# Editing a minibinder against maleamate amidohydrolase

The target is maleamate amidohydrolase from Pseudomonadota.

Target sequence: MEDIYRERTYGAETIGYGDKPGIVVVDFQTGFTDPQYPLAGAPLVARAVDNTARLLDVARRAGVPVVCCYTAYASVRDMPHWKVAAVREQFIHGHPCTELDPRIYDASYDVPLCKTGASIFFQTPVTSYFAKERVDTVIVTGCVTSGCVRASIIDSFSHGYRTMVPEDCVGDHEEGPHRDNLRDVGRRYADIVDADGVIEFIETWRKKNA

Starting binder sequence: SDILGGISPASQLRYYREFLKALKDNAAEGDFAKGKRLLKKFLRFYPDSPYYDKFRDEYRRLFAEEIARE

Predicted starting complex, target first:
């Protein structure tokens, strides 16, 4: 029950939503979502895909900017020094593993982008797009919670966004890393929320901007 | 686990169907090693699935000859 971090004032403040949301969807690509591939099949990720799809339907109807990223490279030559063999072998342009999951990605609305680092913000035009759209609140979804999602949360924070993480819209291979990483970012960088809470905010925001 | 205890019956069926499709594709390609890894993955990830035994039975059916040689 004793939380030594709370005693040291970690998590004392709530960030709260700002004026306009934008949603980033980190690496919901076939290599992470189709069970046939080595990095895919985890139930926390399957759950996150379901909840994110539901959230995105509401977000699009409300006019909320949506960015979906996938990780891919031309070859091993332009990769960072990945420790994950499946990434080195399969996350090559043209491989099915790099395709955005059709349950998530809506080509008629979403902004798709390729990332080459862990964070969706690293060397990508996400900040330019969100500046154009006047986004001040970033909703982070995707996989995996301990990897590219964590990096993206920290970068969102570092860029000055109000950062919201719906815990049921992010997933990992195991509950331990998922819970620990959400705990850690919730202490410092982001508000931990859920899909229903974000949907409620978006619907309120929509009514105010109708 | 507490997180996964809230998964609806409809979602449980959908997740099973995704794994079953992958398993059938592995069998059509003749890839026994990949099929075996997929079985282990499903049984480990979904130990309380109502489709646990059904998935194992499908694996045994699709790879019967390979299993017999083992």
């Amino acid at each position: 029950m004793e939380d030594i971090y709370r005693e040291r004032t970690y998590g004392a403040e709530t960030i709260g939503y700002g004026d306009k949301p934008g949603i980033v969807v980190v690496d919901f690509q076939t290599g992470f979502t189709d069970p046939q591939y080595p990095l895919a099949g985890a139930p926390l990720v399957a759950r996150a895909v379901d909840n994110t799809a539901r959230l995105l339907d509401v977000a699009r109807r409300a006019g909320v900017p949506v960015v979906c990223c996938y990780t891919a490279y031309a070859s091993v030559r332009d990769m960072p020094h990945w420790k994950v063999a499946a990434v080195r072998e399969q996350f090559i342009h043209g491989h099915p593993c790099t395709e955005l999951d059709p349950r998530i990605y809506d080509a008629s609305y979403d902004v798709p982008l390729c990332k080459t680092g862990a964070s969706i913000f690293f060397q990508t035009p996400v900040t330019s797009y969100f500046a154009k759209e006047r986004v001040d609140t970033v909703i982070v979804t995707g996989c995996v919670t301990s990897g590219c999602v964590r990096a993206s949360i920290i970068d969102s924070f570092s860029h000055g966004y109000r950062t919201m993480v719906p815990e049921d819209c992010v997933g990992d291979h195991e509950e331990g890393p998922h819970r620990d990483n959400l705990r850690d970012v919730g202490r410092r960088y982001a508000d931990i929320v859920d899909a229903d809470g974000v949907i409620e905010f978006i619907e309120t925001w929509r009514k105010k901007n109708a | 686990s507490d997180i996964l205890g809230g998964i609806s019956p409809a979602s449980q069926l959908r997740y099973y169907r995704e794994f079953l499709k992958a398993l059938k594709d592995n069998a059509a390609e003749g890839d026994f090693a990949k099929g075996k890894r997929l079985l282990k993955k499903f049984l480990r990830f979904y130990p309380d699935s109502p489709y646990y035994d059904k998935f194992r039975d499908e694996y045994r059916r699709l790879f019967a000859e390979e299993i017999a040689r083992e």

All structures and binding effects described here are computed, not measured.

## Candidate 1: K41D and Y46V

In terms of predicted binding, K41D with Y46V is a large step backward from the starting design. The binder's Lys41, in helix 2, hydrogen-bonds to the backbone of target Pro35, Tyr37 and Ala40, while its loop residue Tyr46 rests against target Pro43. After the edits, the binder cannot be placed reliably. Aspartate cannot donate hydrogen bonds as lysine does, and valine has less reach than tyrosine, so either edit could contribute. Neither is kept.

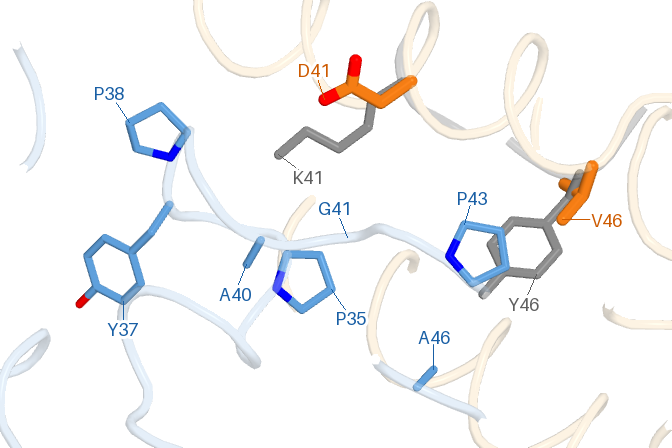
K41D and Y46V near target Pro35, Tyr37, Ala40 and Pro43, with old side chains in gray, new ones in orange and target residues in blue. In every panel, a dashed line is a polar contact in that particular model; a bond that most other predictions lack is treated as absent in the text.

## Candidate 2: K41Y

The K41Y variant's predicted affinity falls sharply, and no dependable complex emerges. This time the loss belongs to binder position 41 alone. Lysine's flexible chain ends in an ammonium group that can engage several backbone carbonyls at once, which a hydroxyl on a rigid ring probably cannot imitate. Lysine stays.

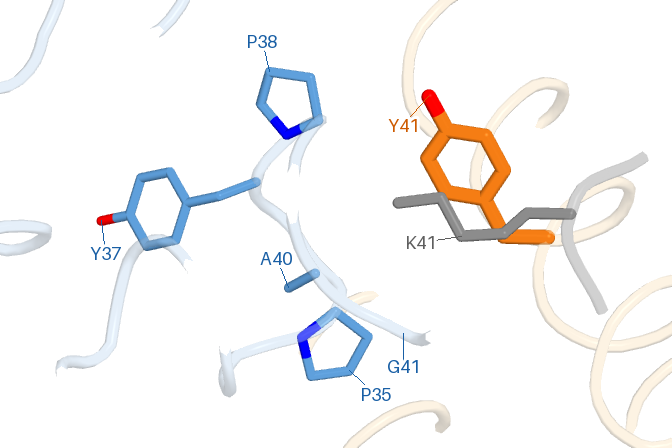
K41Y beside target Pro35, Tyr37 and Ala40.

## Candidate 3: K41L

With K41L, the binder is predicted to bind far less tightly, and its position on the target is again uncertain. Leucine offers hydrocarbon much like lysine's stem but has no polar tip, suggesting that the tip is what this target loop needs. The starting design remains the best so far.

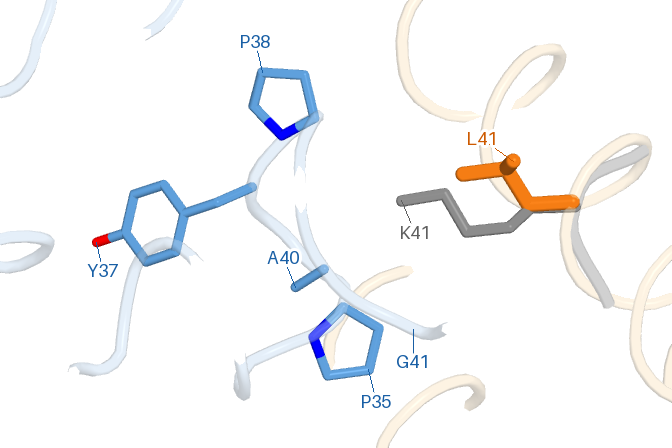
K41L beside target Pro35, Tyr37, Pro38 and Ala40.

## Candidate 4: E18M

Predicted binding after E18M is better than that of the best design so far. In the binder's helix 1, Glu18 forms a salt bridge with target Arg103. Methionine gives that up and lies against both Arg103 and target Pro35. Exposed salt bridges often contribute little because water competes for the charges, so covering the proline may be the better bargain.

Other contacts shift too. Binder Ile7 now meets target Pro43, and binder Ser11 and Tyr15 gain hydrogen bonds to target Asp50 and Arg103, respectively. Binder Leu4 loses its packing with target Pro43, as does binder Leu38 with target Pro35. E18M is carried forward.

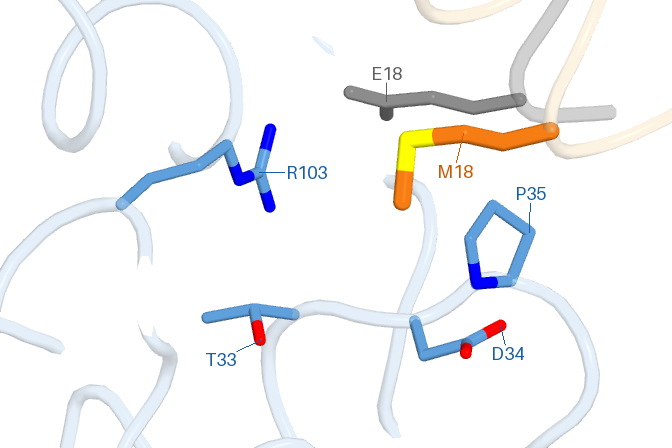
E18M with target Thr33, Asp34, Pro35 and Arg103.

## Candidate 5: S1E and R44K

What S1E and R44K do, basically, is leave predicted binding as it was. The binder's first residue has no lasting target contact as serine or glutamate. In its helix 2, Arg44 only grazes target Glu174, and lysine finds no stable partner. Little seems to be at stake in these swaps, and neither is kept.

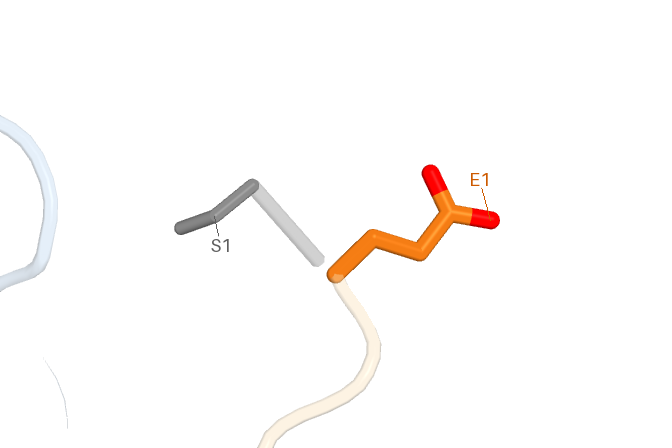
S1E, with the old binder laid onto the new pose and no target residue near enough to draw.

## Candidate 6: I7F and Y46M

For complex formation, the computed consequence of I7F with Y46M is a loss. At binder loop position 7, phenylalanine trades contact with target Pro43 for Ala46 and Arg47. In the best design so far, binder Tyr46 both touches target Pro43 and hydrogen-bonds to the backbone of target Gly41, and methionine does neither.

Binder Phe19 also loses target Gly41. New contacts from binder Leu4 to target Pro43 and from binder Phe45 to target Ala46 apparently do not compensate, and the pair is dropped.

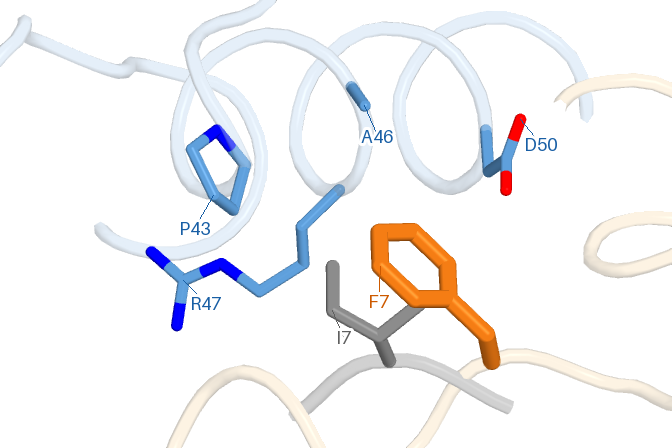
I7F with target Pro43, Ala46, Arg47 and Asp50.

## Candidate 7: F19L and F45W

In terms of modelled binding, F19L with F45W is a major setback. Beforehand, Phe19 in binder helix 1 covers target Pro35 and Gly41, and Phe45 in binder helix 2 covers target Gly41, Ala42 and Pro43. Shrinking one side chain while enlarging the other leaves no trustworthy arrangement to inspect. This candidate cannot separate the two effects, and it is set aside.

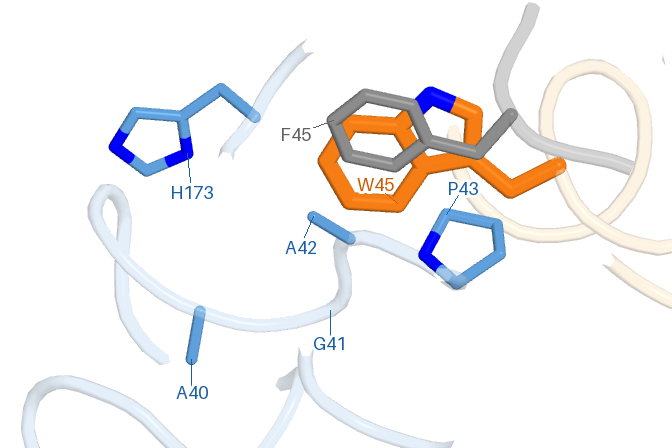
F45W with target Gly41, Ala42, Pro43 and His173.

## Candidate 8: Y46M

The Y46M variant's computed affinity decreases. Binder position 46 again loses its hydrogen bond to target Gly41 and its contact with target Pro43, and binder Phe19 again slips off that glycine. Y46M therefore costs something even without I7F, probably because methionine has neither a hydroxyl for the backbone nor a flat ring for the proline. Tyrosine stays.

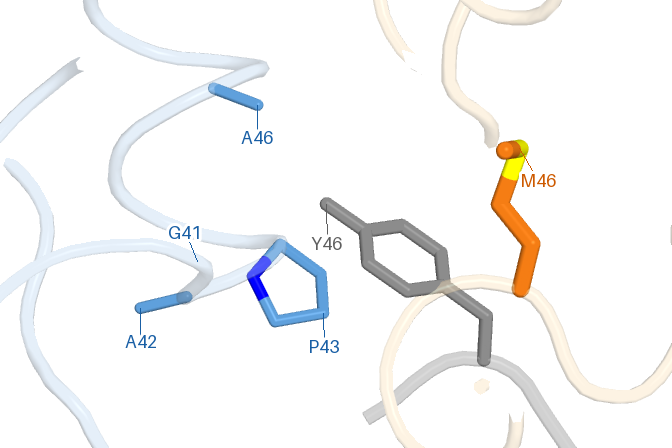
Y46M with target Gly41, Ala42, Pro43 and Ala46.

## Candidate 9: L38V and K41V

With L38V and K41V, both in helix 2, the binder is expected to bind much less tightly. Its position 38 merely brushes the target before and after. Its Val41 replaces lysine's hydrogen bonds with faint contact at target Ala40 and Gly41.

Binder Ala22 and Arg37 pick up target Pro35 and Pro38, respectively, but binder Ile7 leaves target Pro43 and binder Tyr15 loses its bond to target Arg103. The earlier single edits make the missing lysine the likeliest cause. Neither valine is kept.

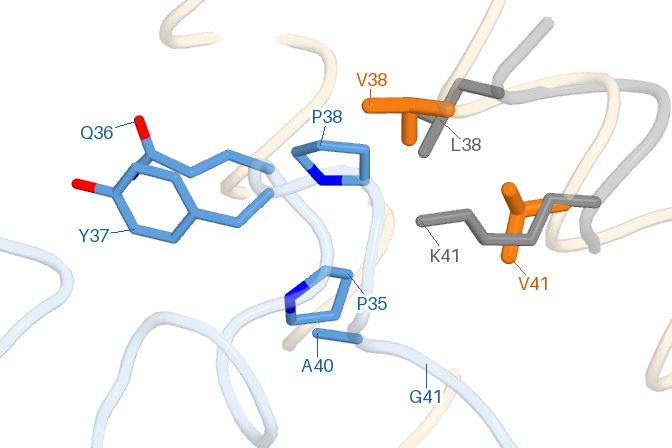
K41V and L38V with target Pro35, Gln36, Ala40 and Gly41.

## Candidate 10: I7S

Predicted binding after I7S is far worse than that of the best design so far. Binder Ile7 sits against target Pro43, whereas serine makes no persistent contact. Binder Tyr15 also loses its bond to target Arg103, although binder Leu4 and Leu38 regain their contacts with target Pro43 and Pro35. A small polar residue probably cannot anchor this loop against a nonpolar ring, and isoleucine stays.

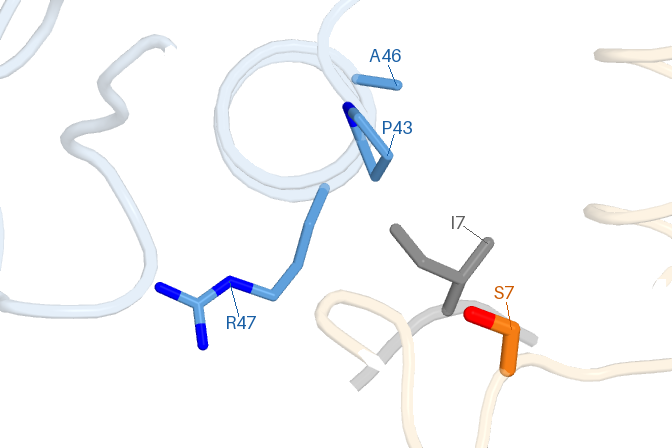
I7S with target Pro43, Ala46 and Arg47.

## Candidate 11: L4M and R44E

Together, L4M and R44E leave computed binding essentially unchanged. Binder Leu4 and Arg44 only skim target Glu175 and Glu174, respectively, and neither replacement holds a contact. Even a charge reversal is tolerated in this pair, which suggests that both positions are peripheral. The edits are not carried forward.

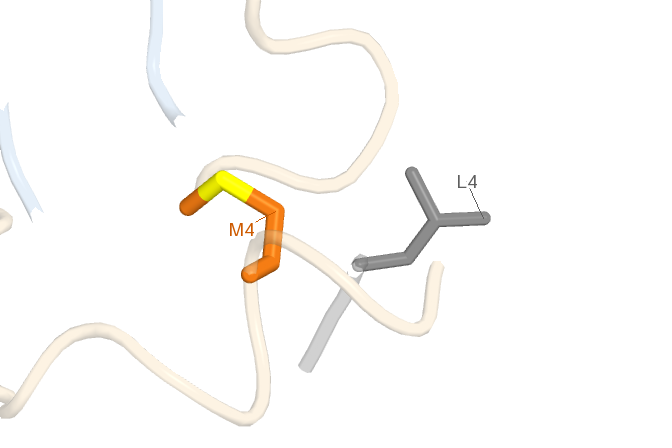
L4M, with the old binder laid onto the new pose and no target residue close enough to show.

## Candidate 12: S1H and F19N

The predicted consequence of S1H with F19N is a large loss of binding, with no credible placement of the binder. Its Ser1 has no regular partner to lose, whereas its Phe19 covers target Pro35 and Gly41. Replacing that ring with a small polar amide is the more plausible cause, although the edit is not tested alone. Both edits are discarded.

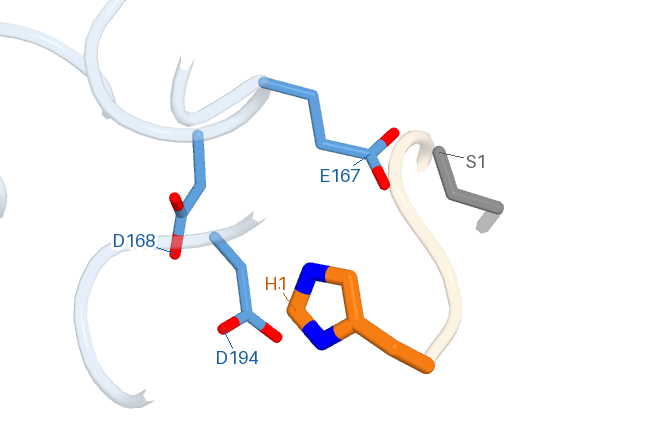
S1H, with the variant laid onto the earlier design's pose and target Glu167, Asp168 and Asp194 drawn.

## Candidate 13: G6Q and Y15F

In terms of predicted binding, G6Q with Y15F is neither a gain nor a loss. In the binder's loop, Gly6 hardly reaches target Arg47, while glutamine lies against it and forms a hydrogen bond. In binder helix 1, Phe15 keeps contact with target Ala46 but lacks the hydroxyl that bonds to target Arg103. The changes may cancel, or each may matter little. Neither is kept.

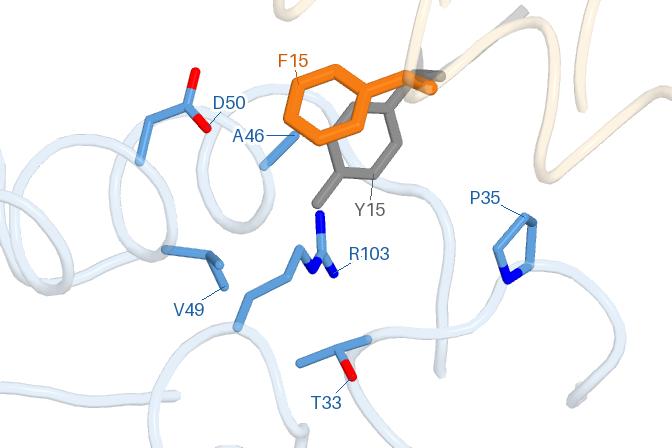
Y15F with target Pro35, Ala46, Asp50 and Arg103.

## Candidate 14: A22L and K41F

The modelled affinity of the variant with A22L and K41F drops steeply, and its bound arrangement is unresolved. Ala22, in binder helix 1, sits against target Gln36, where leucine might be crowded. However, phenylalanine cannot supply the hydrogen bonds of binder Lys41, which could explain the result by itself. The pair is dropped.

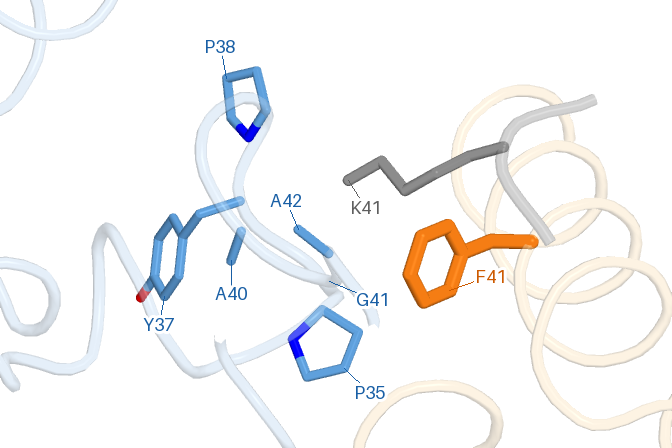
K41F with target Pro35, Tyr37, Ala40 and Gly41.

## Candidate 15: M18R and F45W

With M18R and F45W, the binder is predicted to hold the target far more weakly, and no reliable complex is found. Binder Met18 lies against target Pro35 and Arg103, so arginine there could bring two positive charges together. Tryptophan also adds bulk where binder Phe45 meets target Gly41 through Pro43. Repulsion is a reasonable but unproven explanation, and the candidate is set aside.

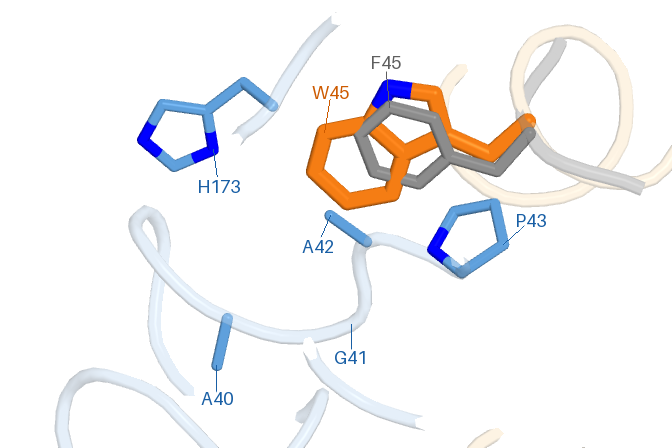
F45W with target Ala40 through Pro43 and His173.

## Candidate 16: F45Q

Computed binding after F45Q is on par with that of the best design so far. Glutamine gives up the ring's packing against target Gly41 and Ala42, but keeps target Pro43 and hydrogen-bonds to the backbone of Ala42. The polar bond may repay the lost surface contact, so binder position 45 need not be aromatic. With no gain, the edit is not kept.

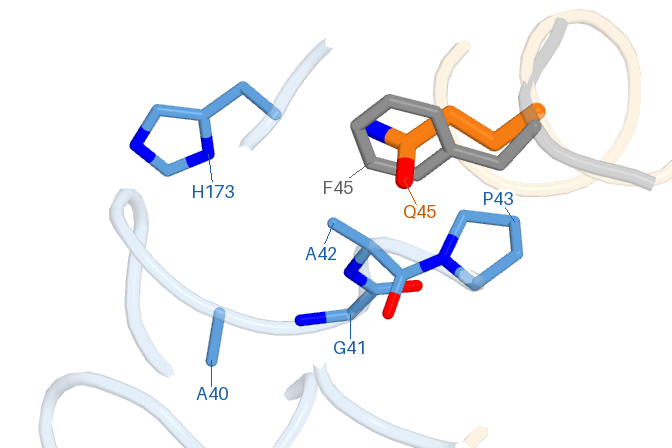
F45Q with target Gly41, Ala42 and Pro43.

## Candidate 17: Y15M and F45W

What Y15M and F45W do together is boost predicted binding. Binder Met15 gives up tyrosine's bond to target Arg103, but adds target Pro35 and Gly41 while keeping Ala46. Binder Trp45 retains target Gly41, Ala42 and Pro43 and extends to Ala40 and His173. Its indole ring also has a hydrogen-bond donor, which engages the His173 backbone.

Both edits are carried forward, and neither can take sole credit. Since tryptophan fits here, the losses in candidates 7 and 15 may stem from F19L and M18R, or tryptophan may need Met15 alongside it.

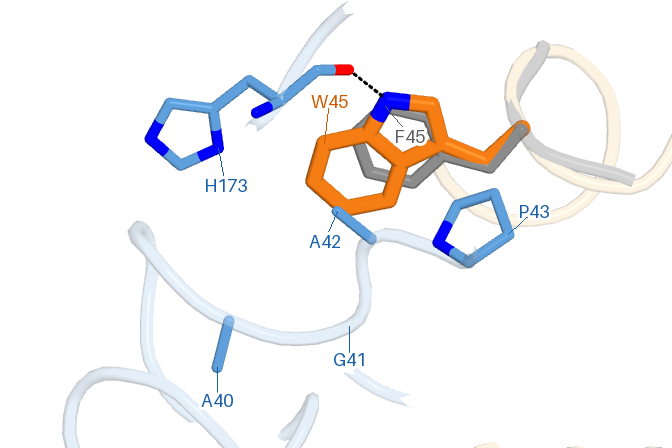
F45W with target Ala40, Gly41, Ala42, Pro43 and His173.

## Candidate 18: G6L and S11T

For complex formation, the predicted consequence of G6L with S11T is a gain. Binder Gly6 has no sustained contact, whereas leucine lies against target Arg47. In binder helix 1, Thr11 preserves serine's hydrogen bond to target Asp50 and adds packing against that residue and target Ala46, presumably through its extra methyl group. Both edits add nonpolar contact, though their shares of the gain are unknown. Both are kept.

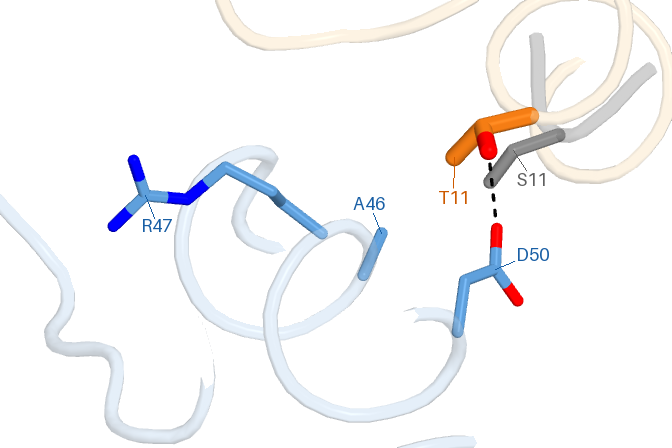
S11T with target Ala46, Arg47 and Asp50.

## The final design

Candidate 18 is the best design overall. It carries G6L, S11T, Y15M, E18M and F45W, has a confidently modelled interface, and is predicted to bind far better than the starting design.

Final binder sequence: SDILGLISPATQLRMYRMFLKALKDNAAEGDFAKGKRLLKKFLRWYPDSPYYDKFRDEYRRLFAEEIARE

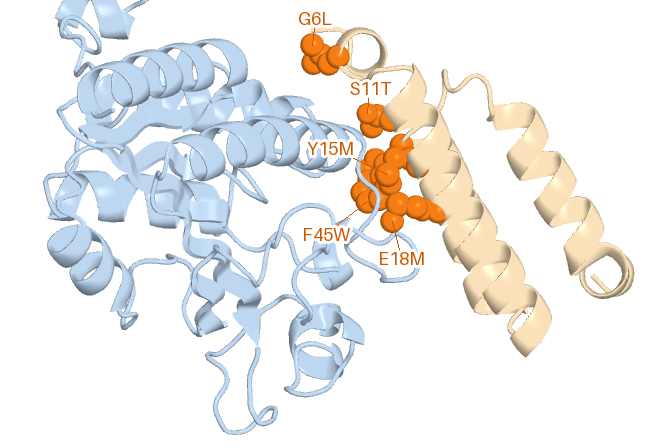
The whole final complex, with the target in pale blue, the binder in pale orange and side chains that differ from the start as orange spheres.

## What this target wants from a binder

The predictions favor a binder that hydrogen-bonds to the backbone of the target's Pro35 to Pro43 stretch while covering its prolines and small residues. The clearest preference is for lysine at binder position 41, since every candidate that replaces it fares far worse. Around target Pro43, the predictions favor the binder's hydrophobic Ile7 and its Tyr46, which offers both a ring and a hydroxyl.

They also favor broader packing nearby: methionine at binder position 18, Met15 paired with Trp45, and Leu6 paired with Thr11. Binder Phe19 appears worth preserving, although the evidence comes only from paired edits. Target Asp50 keeps polar partners in binder Thr11 and Arg14, the latter never edited.

The predictions argue against serine at binder position 7, methionine at 46 and, less certainly, arginine at 18 or a smaller side chain at 19. The swaps tried at peripheral binder positions 1, 4 and 44 show no sign of helping. The favored approach is to keep the backbone hydrogen bonds and extend nonpolar contact around them.